This site on an archaeal M67 family metallopeptidase poses a mixed chemical problem. Aromatic and aliphatic side chains lie beside a run of glutamates, so a binder has to cover greasy surface while accommodating negative charge. Every structure and effect described here was computed, and none was measured.

Target: MSNLILEIPREDLEKIISRAKQSEQEIIGVFLGRKTQRKRKVEVTEFLTNVTQSRVRFEVDPEEFYTVIERAEAEELDLIGFFHSHPAPPRPSDIDLTYMKFWPNSYWLIIDGNTGNYTAWQYEKTSVQVIPV

Starting binder: MDEREEFRKLFLKFYRNPKTKYDIEAFKEFLKFVLENEDKISKTFYETIFRFIMGSFDKEQKKFYAEIFIEVLEEYGDKELFEEFWEIFESA

A model of the two together, with the target as the first chain:
Amino acid sequence: MSNLILEIPREDLEKIISRAKQSEQEIIGVFLGRKTQRKRKVEVTEFLTNVTQSRVRFEVDPEEFYTVIERAEAEELDLIGFFHSHPAPPRPSDIDLTYMKFWPNSYWLIIDGNTGNYTAWQYEKTSVQVIPV
Amino acid sequence: MDEREEFRKLFLKFYRNPKTKYDIEAFKEFLKFVLENEDKISKTFYETIFRFIMGSFDKEQKKFYAEIFIEVLEEYGDKELFEEFWEIFESA
Repeated sequence: MSNLILEIPREDLEKIISRAKQSEQEIIGVFLGRKTQRKRKVEVTEFLTNVTQSRVRFEVDPEEFYTVIERAEAEELDLIGFFHSHPAPPRPSDIDLTYMKFWPNSYWLIIDGNTGNYTAWQYEKTSVQVIPV
Repeated sequence: MDEREEFRKLFLKFYRNPKTKYDIEAFKEFLKFVLENEDKISKTFYETIFRFIMGSFDKEQKKFYAEIFIEVLEEYGDKELFEEFWEIFESA
């Protein structure tokens, strides 16, 4: 049983799931918010542009990312997590893991774009409980 | 000099050719800027941007840029910042 918790506004989670199921491309974004020892509380959900062109690499528009991090600093919010979708299953791929290792303190929400099912993780394979609030 | 605007320019210059080849001079300029201006922008901001860059490297690029990373840090000798960035580079 995981002690790690991702608290996310119910409307944000529903929007992420809806976008994941409707999008032809994998969706990608970040969570900004507050953190305590084992909890990350989402306050802002930011969708980012996936710039991957026929590759399996996880690529976010670098200028969008920089701008979001500038905004996070100005609003005194932490970068606390990421979300993205892929066709199946709703768990980290090997390629996801190569990316996640650079963000070991973030929580990752992974959505199956076909079903809308989701799981959440901390690097490497620690399960995170998602609590819609 | 507006350090935040200069840092943004260096970050975007680094990505000028992200799909074929990373700009070695841009990477060196980025590292030198951070080491020369470590008190001008928050450590957390620098670290976040550095993690984003490290996530962009494939294995060959990581090996290649490790030599550049070491060269720059030896020149400046900042042990604390060296350990912070090196931990990011190595831990992933």

## Design 1: positions 22, 88 and 92

The binder received histidine in place of Tyr22, leucine in place of Ile88 and tryptophan in place of Ala92. Tyr22 had no stable target contact, Ile88 grazed the target's Phe102, and Ala92 packed against Phe102 while its backbone hydrogen-bonded to Lys101.

Predicted affinity fell. Trp92 still met Phe102 but lost the hydrogen bond, and the other contacts were unchanged. The bulky ring may have displaced the chain end, though no substitution was isolated.

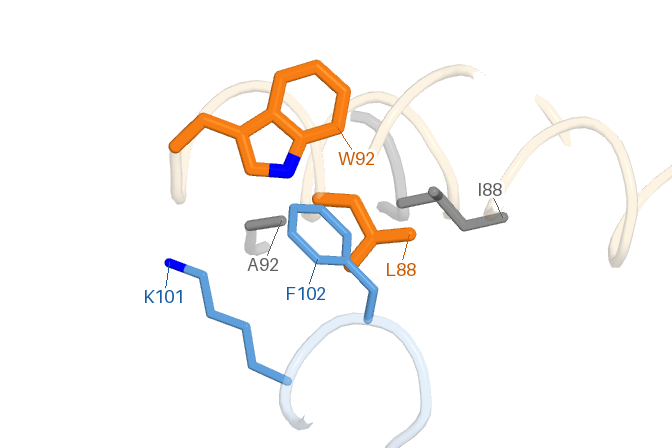
Tryptophan in place of Ala92 and leucine in place of Ile88 near the target's Lys101 and Phe102, with the old binder overlaid on the new pose (old side chains gray, new orange, target blue). In every panel, a dashed line is a polar contact in that particular model; the text follows the consensus of the predictions, so the two can differ.

## Design 2: position 38

Asparagine went in place of Glu38, a binder loop residue without lasting target contact. What we saw was looser predicted binding. Asn38 made no steady contact either, so the interface offered no explanation.

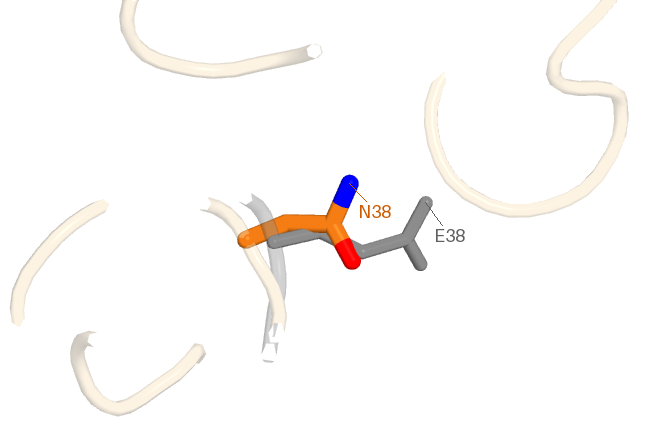
Asparagine in place of Glu38, with no target residue close enough to draw.

## Design 3: positions 11, 52 and 89

This design put tyrosine in place of Phe11, leucine in place of Phe52 and methionine in place of Phe89. Phe11 had rested on the target's Pro62 and Tyr66, and Phe52 on Val60, Pro62 and Phe65. Phe89 had no regular partner.

Against the baseline (the best design so far), modelled binding was reduced. Tyr11 kept its packing and hydrogen-bonded to the Pro62 backbone, but Leu52 reached only Phe65. The binder's Arg8 also lost Thr67 and Glu70, and its Phe45 lost Glu73. Poorer coverage by leucine was one plausible cause.

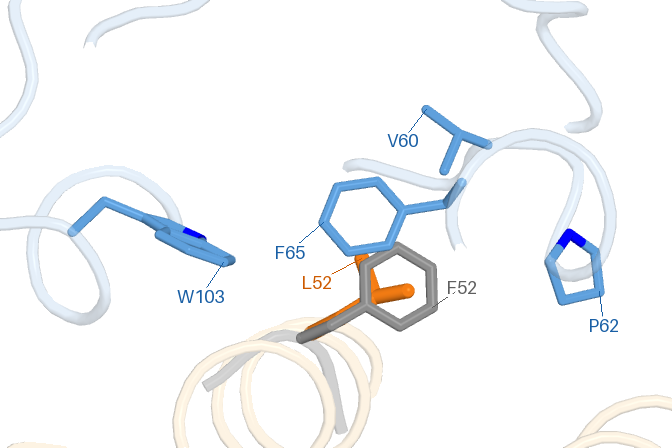
Leucine in place of Phe52, with the target's Val60, Pro62, Phe65 and Trp103.

## Design 4: position 85

The binder's fifth helix acquired tryptophan in place of Phe85, which had no steady hold on the target. The complex was predicted to be less stable. Trp85 found no partner, and any strain on the binder's own fold remained a guess.

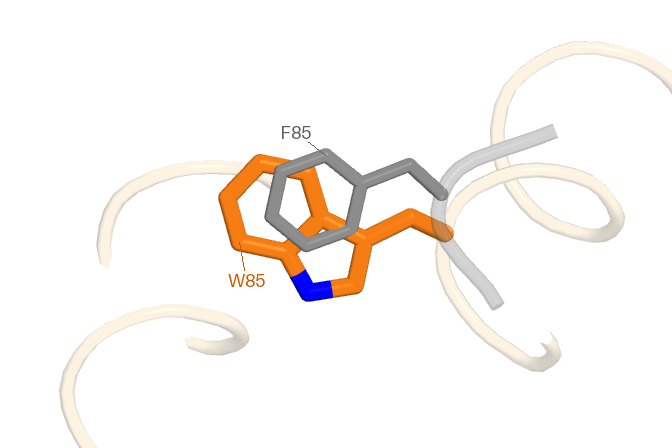
Tryptophan in place of Phe85, with no target residue within drawing range.

## Design 5: positions 11, 12 and 52

Here the binder had valine in place of Phe11, asparagine in place of Leu12 and tyrosine in place of Phe52. Both phenylalanines had covered the target's Pro62 and nearby hydrophobic residues, while Leu12 lay against Glu63.

The variant showed a large loss of predicted affinity. Val11 retained only Tyr66, and Asn12 traded packing for a hydrogen bond to Glu63. Tyr52 kept its packing and bonded to the Val60 backbone. The new hydrogen bonds probably could not repay the nonpolar surface removed from helix 1.

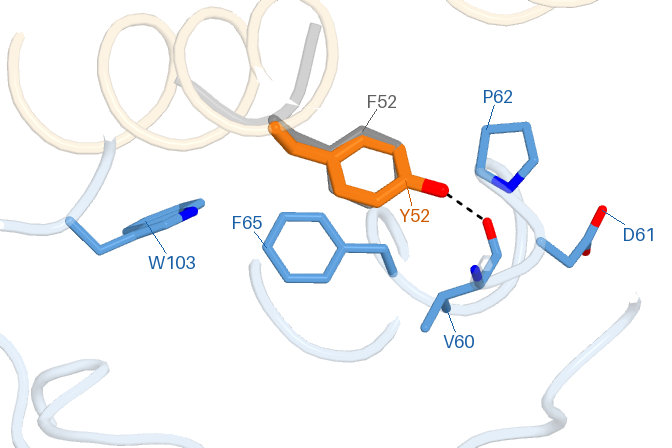
Tyrosine in place of Phe52, with target residues including Val60, Pro62 and Phe65.

## Design 6: positions 15, 45 and 55

The substitutions were phenylalanine in place of Tyr15, lysine in place of Phe45 and asparagine in place of Gly55. On the target, Tyr15 had touched Pro62, Phe45 had spanned Tyr66, Ile69, Glu70 and Glu73, and Gly55 had brushed Tyr99 and Phe102.

Introducing them loosened computed binding. Phe15 kept Pro62, and Asn55 packed against Tyr99 and Phe102. Lys45 hydrogen-bonded to Tyr66 and paired with both glutamates but left Ile69, while the binder's Arg8 lost several polar contacts. Exposed salt bridges may have been poor compensation for a buried ring.

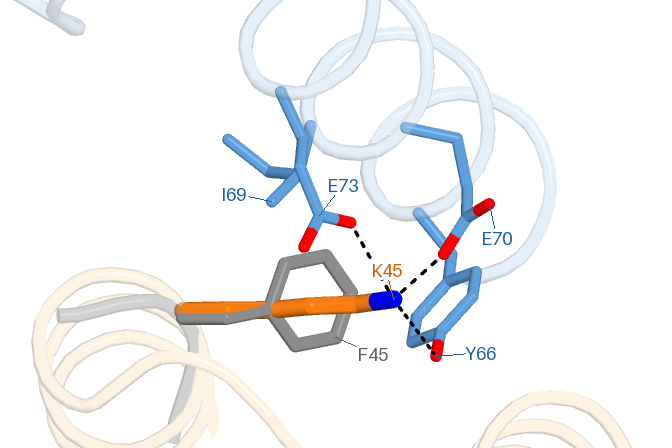
Lysine in place of Phe45, with the target's Tyr66, Ile69, Glu70 and Glu73.

## Design 7: positions 15, 19 and 52

The binder took arginine in place of Tyr15, tyrosine in place of Lys19 and arginine in place of Phe52. Both outgoing rings had packed against the target's Pro62, whereas Lys19 had no settled contact.

The effect on predicted binding was a severe reduction, and no reliable pose emerged. Burying charge against a hydrophobic patch was a likely culprit, but there were no trustworthy contacts to confirm it.

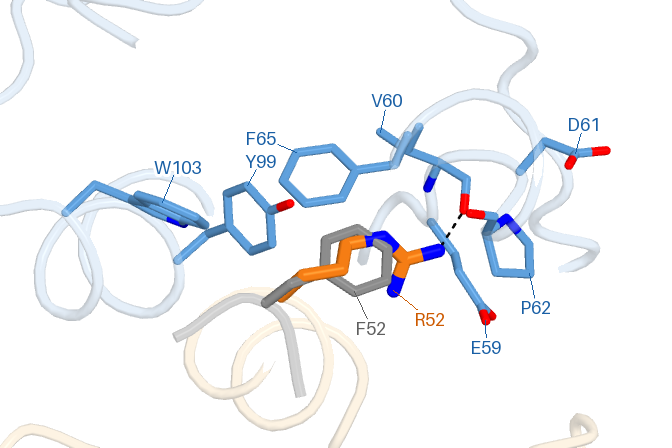
Arginine in place of Phe52, with target residues including Val60, Pro62, Phe65 and Trp103.

## Design 8: position 92

Aspartate went in place of Ala92, the binder's terminal residue, which had touched the target's Lys101 and Phe102. The modelled complex was about as stable as before, and the baseline stood. Asp92 only grazed Lys101, suggesting that the original contacts were dispensable and were unlikely to explain design 1 alone.

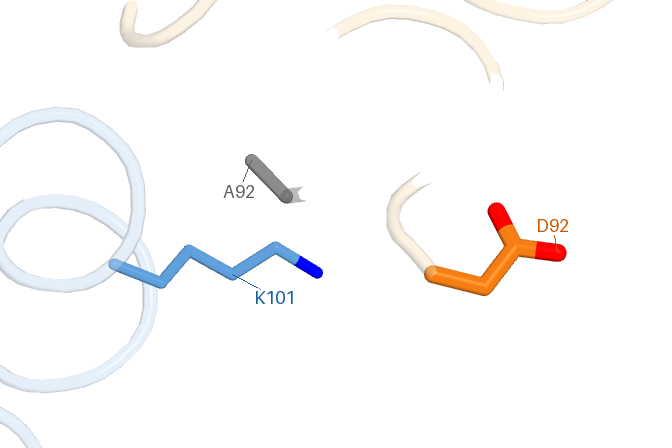
Aspartate in place of Ala92 beside the target's Lys101, with the old binder overlaid on the new pose.

## Design 9: position 8

Helix 1 received isoleucine in place of Arg8. The arginine had formed salt bridges with the target's Glu63 and Glu70, hydrogen-bonded to Thr67, and met Tyr66 through packing and a backbone hydrogen bond.

Predicted affinity dropped sharply. Ile8 kept only the Tyr66 packing. This acidic stretch apparently called for a long, positively charged side chain.

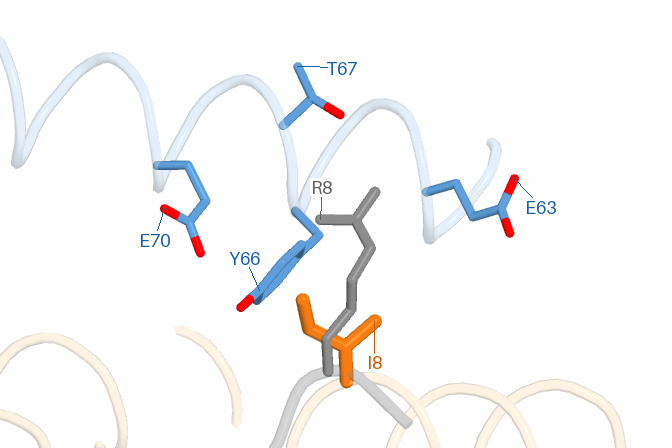
Isoleucine in place of Arg8, with the target's Glu63, Tyr66, Thr67 and Glu70.

## Design 10: position 54

Helix 3 received glutamine in place of Met54, which had leaned on the target's Phe102. We saw much looser predicted binding. Gln54 still reached Phe102, so the difference probably lay in chemistry: an amide costs more to strip of water than methionine's thioether, which suits an aromatic face.

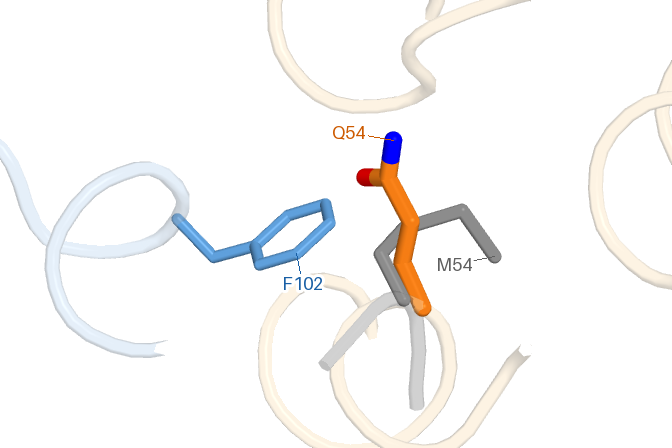
Glutamine in place of Met54, beside the target's Phe102.

## Design 11: position 17

Alanine went in place of Asn17, a binder loop residue with no persistent target contact. Computed binding improved, and this design became the baseline.

Ala17 had no steady partner either. The binder's Arg4 gained packing against Glu70 and its Arg8 against Glu63, while Arg8 lost Thr67 and Glu70 and Phe45 lost Glu73. The loop may have repositioned helix 1, but these mixed changes did not clearly explain the gain.

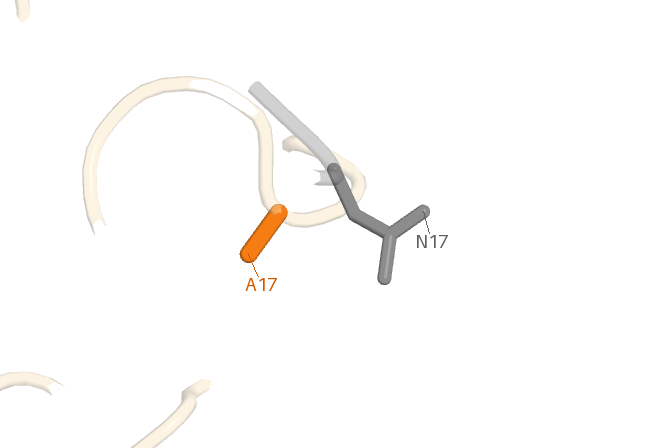
Alanine in place of Asn17, with no target residue near enough to show.

## Design 12: positions 8, 45 and 51

With Ala17 carried forward, the binder acquired methionine in place of Arg8, methionine in place of Phe45 and tyrosine in place of Arg51. On the target, Arg8 had engaged Glu63 and Tyr66, and Phe45 had covered Tyr66, Ile69 and Glu70. Arg51 had lain against Trp103 and hydrogen-bonded to the Phe102 backbone.

The complex was predicted to be far less stable, and its arrangement was uncertain. Losing the charge at position 8 echoed design 9, although any of the substitutions could have contributed.

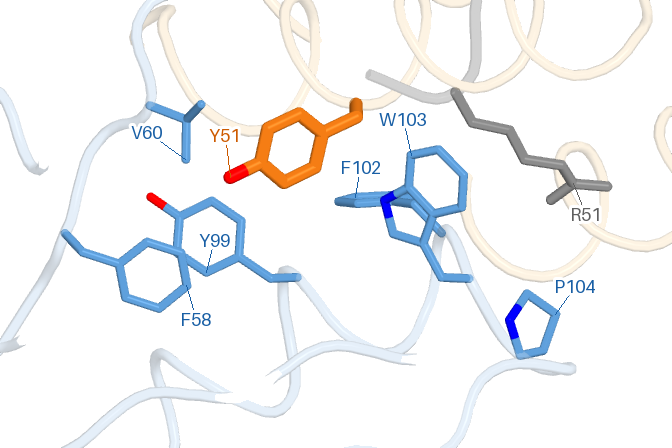
Tyrosine in place of Arg51, with target residues including Phe102, Trp103 and Pro104.

## Design 13: position 49

Helix 3 took leucine in place of Ile49, which had sat against the target's Phe65 and Tyr66. The variant lost predicted affinity. Leu49 kept both partners and added Ile69, while the binder's Arg4 lost its Glu70 packing. Isoleucine's branching perhaps fitted better, since touching more residues did not help.

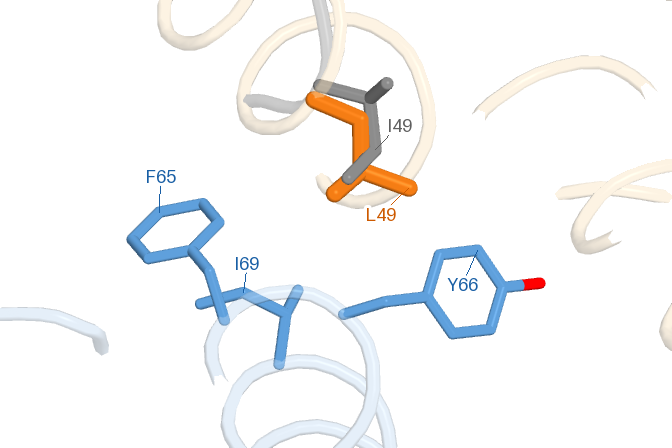
Leucine in place of Ile49, with the target's Phe65, Tyr66 and Ile69.

## Design 14: positions 12, 16 and 45

This binder had lysine in place of Leu12, lysine in place of Arg16 and isoleucine in place of Phe45. In the baseline, Leu12 packed against the target's Pro62 and Glu63, Arg16 paired with Glu63, and Phe45 covered Tyr66, Ile69 and Glu70.

Together they loosened modelled binding greatly. Lys12 formed a salt bridge with Glu63 but gave up its packing, Lys16 had no steady partner, and Ile45 touched only Glu73. The binder's Arg8 regained Glu70, while its Arg4 lost Tyr66 and Glu70. Lost hydrophobic coverage again seemed a likely cause.

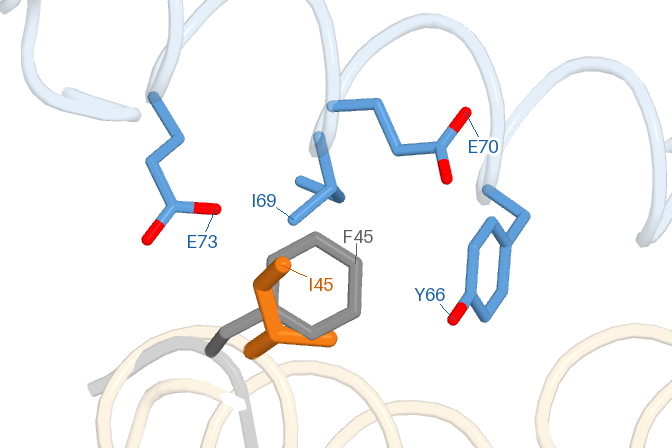
Isoleucine in place of Phe45, with the target's Tyr66, Ile69, Glu70 and Glu73.

## Design 15: positions 8, 44 and 48

The substitutions were lysine in place of Arg8, arginine in place of Thr44 and glutamine in place of Thr48. Arg8 had engaged the target's Glu63 and Tyr66, Thr44 had no consistent contact, and Thr48 had packed against Phe65, Ile69 and Trp103.

The predicted effect was an improvement, and all three joined the baseline. Lys8 preserved the packing and the Glu63 salt bridge, though not the backbone hydrogen bond. Gln48 kept Ile69 and Trp103. Arg44 formed a salt bridge with the target's Asp78 and a hydrogen bond to the Leu77 backbone. This extension of the interface may have driven the gain, but it was never tested alone.

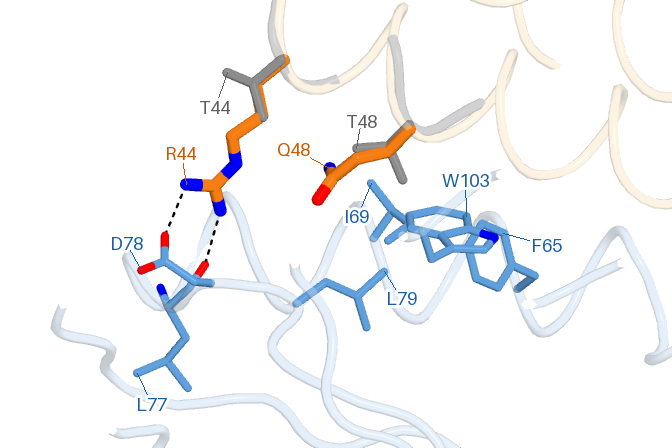
Glutamine in place of Thr48 and arginine in place of Thr44, with target residues including Ile69, Leu77, Asp78 and Trp103.

## Design 16: position 4

The binder acquired glutamine in place of Arg4, which had paired with the target's Glu73 and bonded through its backbone to Tyr66. The computed complex was about as stable as before, so Arg4 stayed.

Gln4 kept the backbone bond and packed against Glu70. The binder's Arg44 picked up a salt bridge with Glu73, possibly compensating for the missing charge.

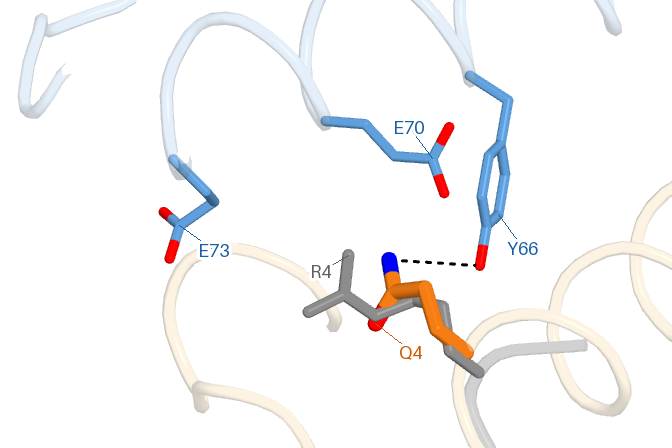
Glutamine in place of Arg4, with the target's Tyr66, Glu70 and Glu73.

## What the predictions favored

Design 15 was the best overall, with a confidently predicted interface. It carried lysine in place of Arg8, alanine in place of Asn17, arginine in place of Thr44 and glutamine in place of Thr48.

Final binder: MDEREEFKKLFLKFYRAPKTKYDIEAFKEFLKFVLENEDKISKRFYEQIFRFIMGSFDKEQKKFYAEIFIEVLEEYGDKELFEEFWEIFESA

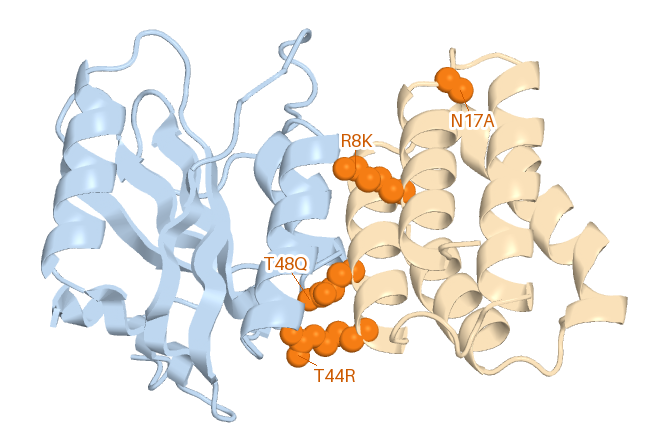
The final complex, with the target pale blue, the binder pale orange and side chains that differ from the start as orange spheres.

The predictions favored a hydrophobic center, with the binder's Phe11, Leu12, Phe45, Ile49 and Phe52 covering the target's Val60, Pro62, Phe65, Tyr66 and Ile69, and its Met54 against Phe102. Only positions 49 and 54 were tested singly, so the case for the others rested on combined substitutions.

Around that center, they favored lysine or arginine at binder position 8, facing the target's Glu63, and possibly arginine at 44, reaching Asp78. Alanine was preferred to asparagine at 17, while positions 4 and 92 each tolerated a change of charge. They argued against removing the charge at 8, shrinking the central rings, trading nonpolar packing for polar contacts, or assuming that residues away from the interface could be changed freely.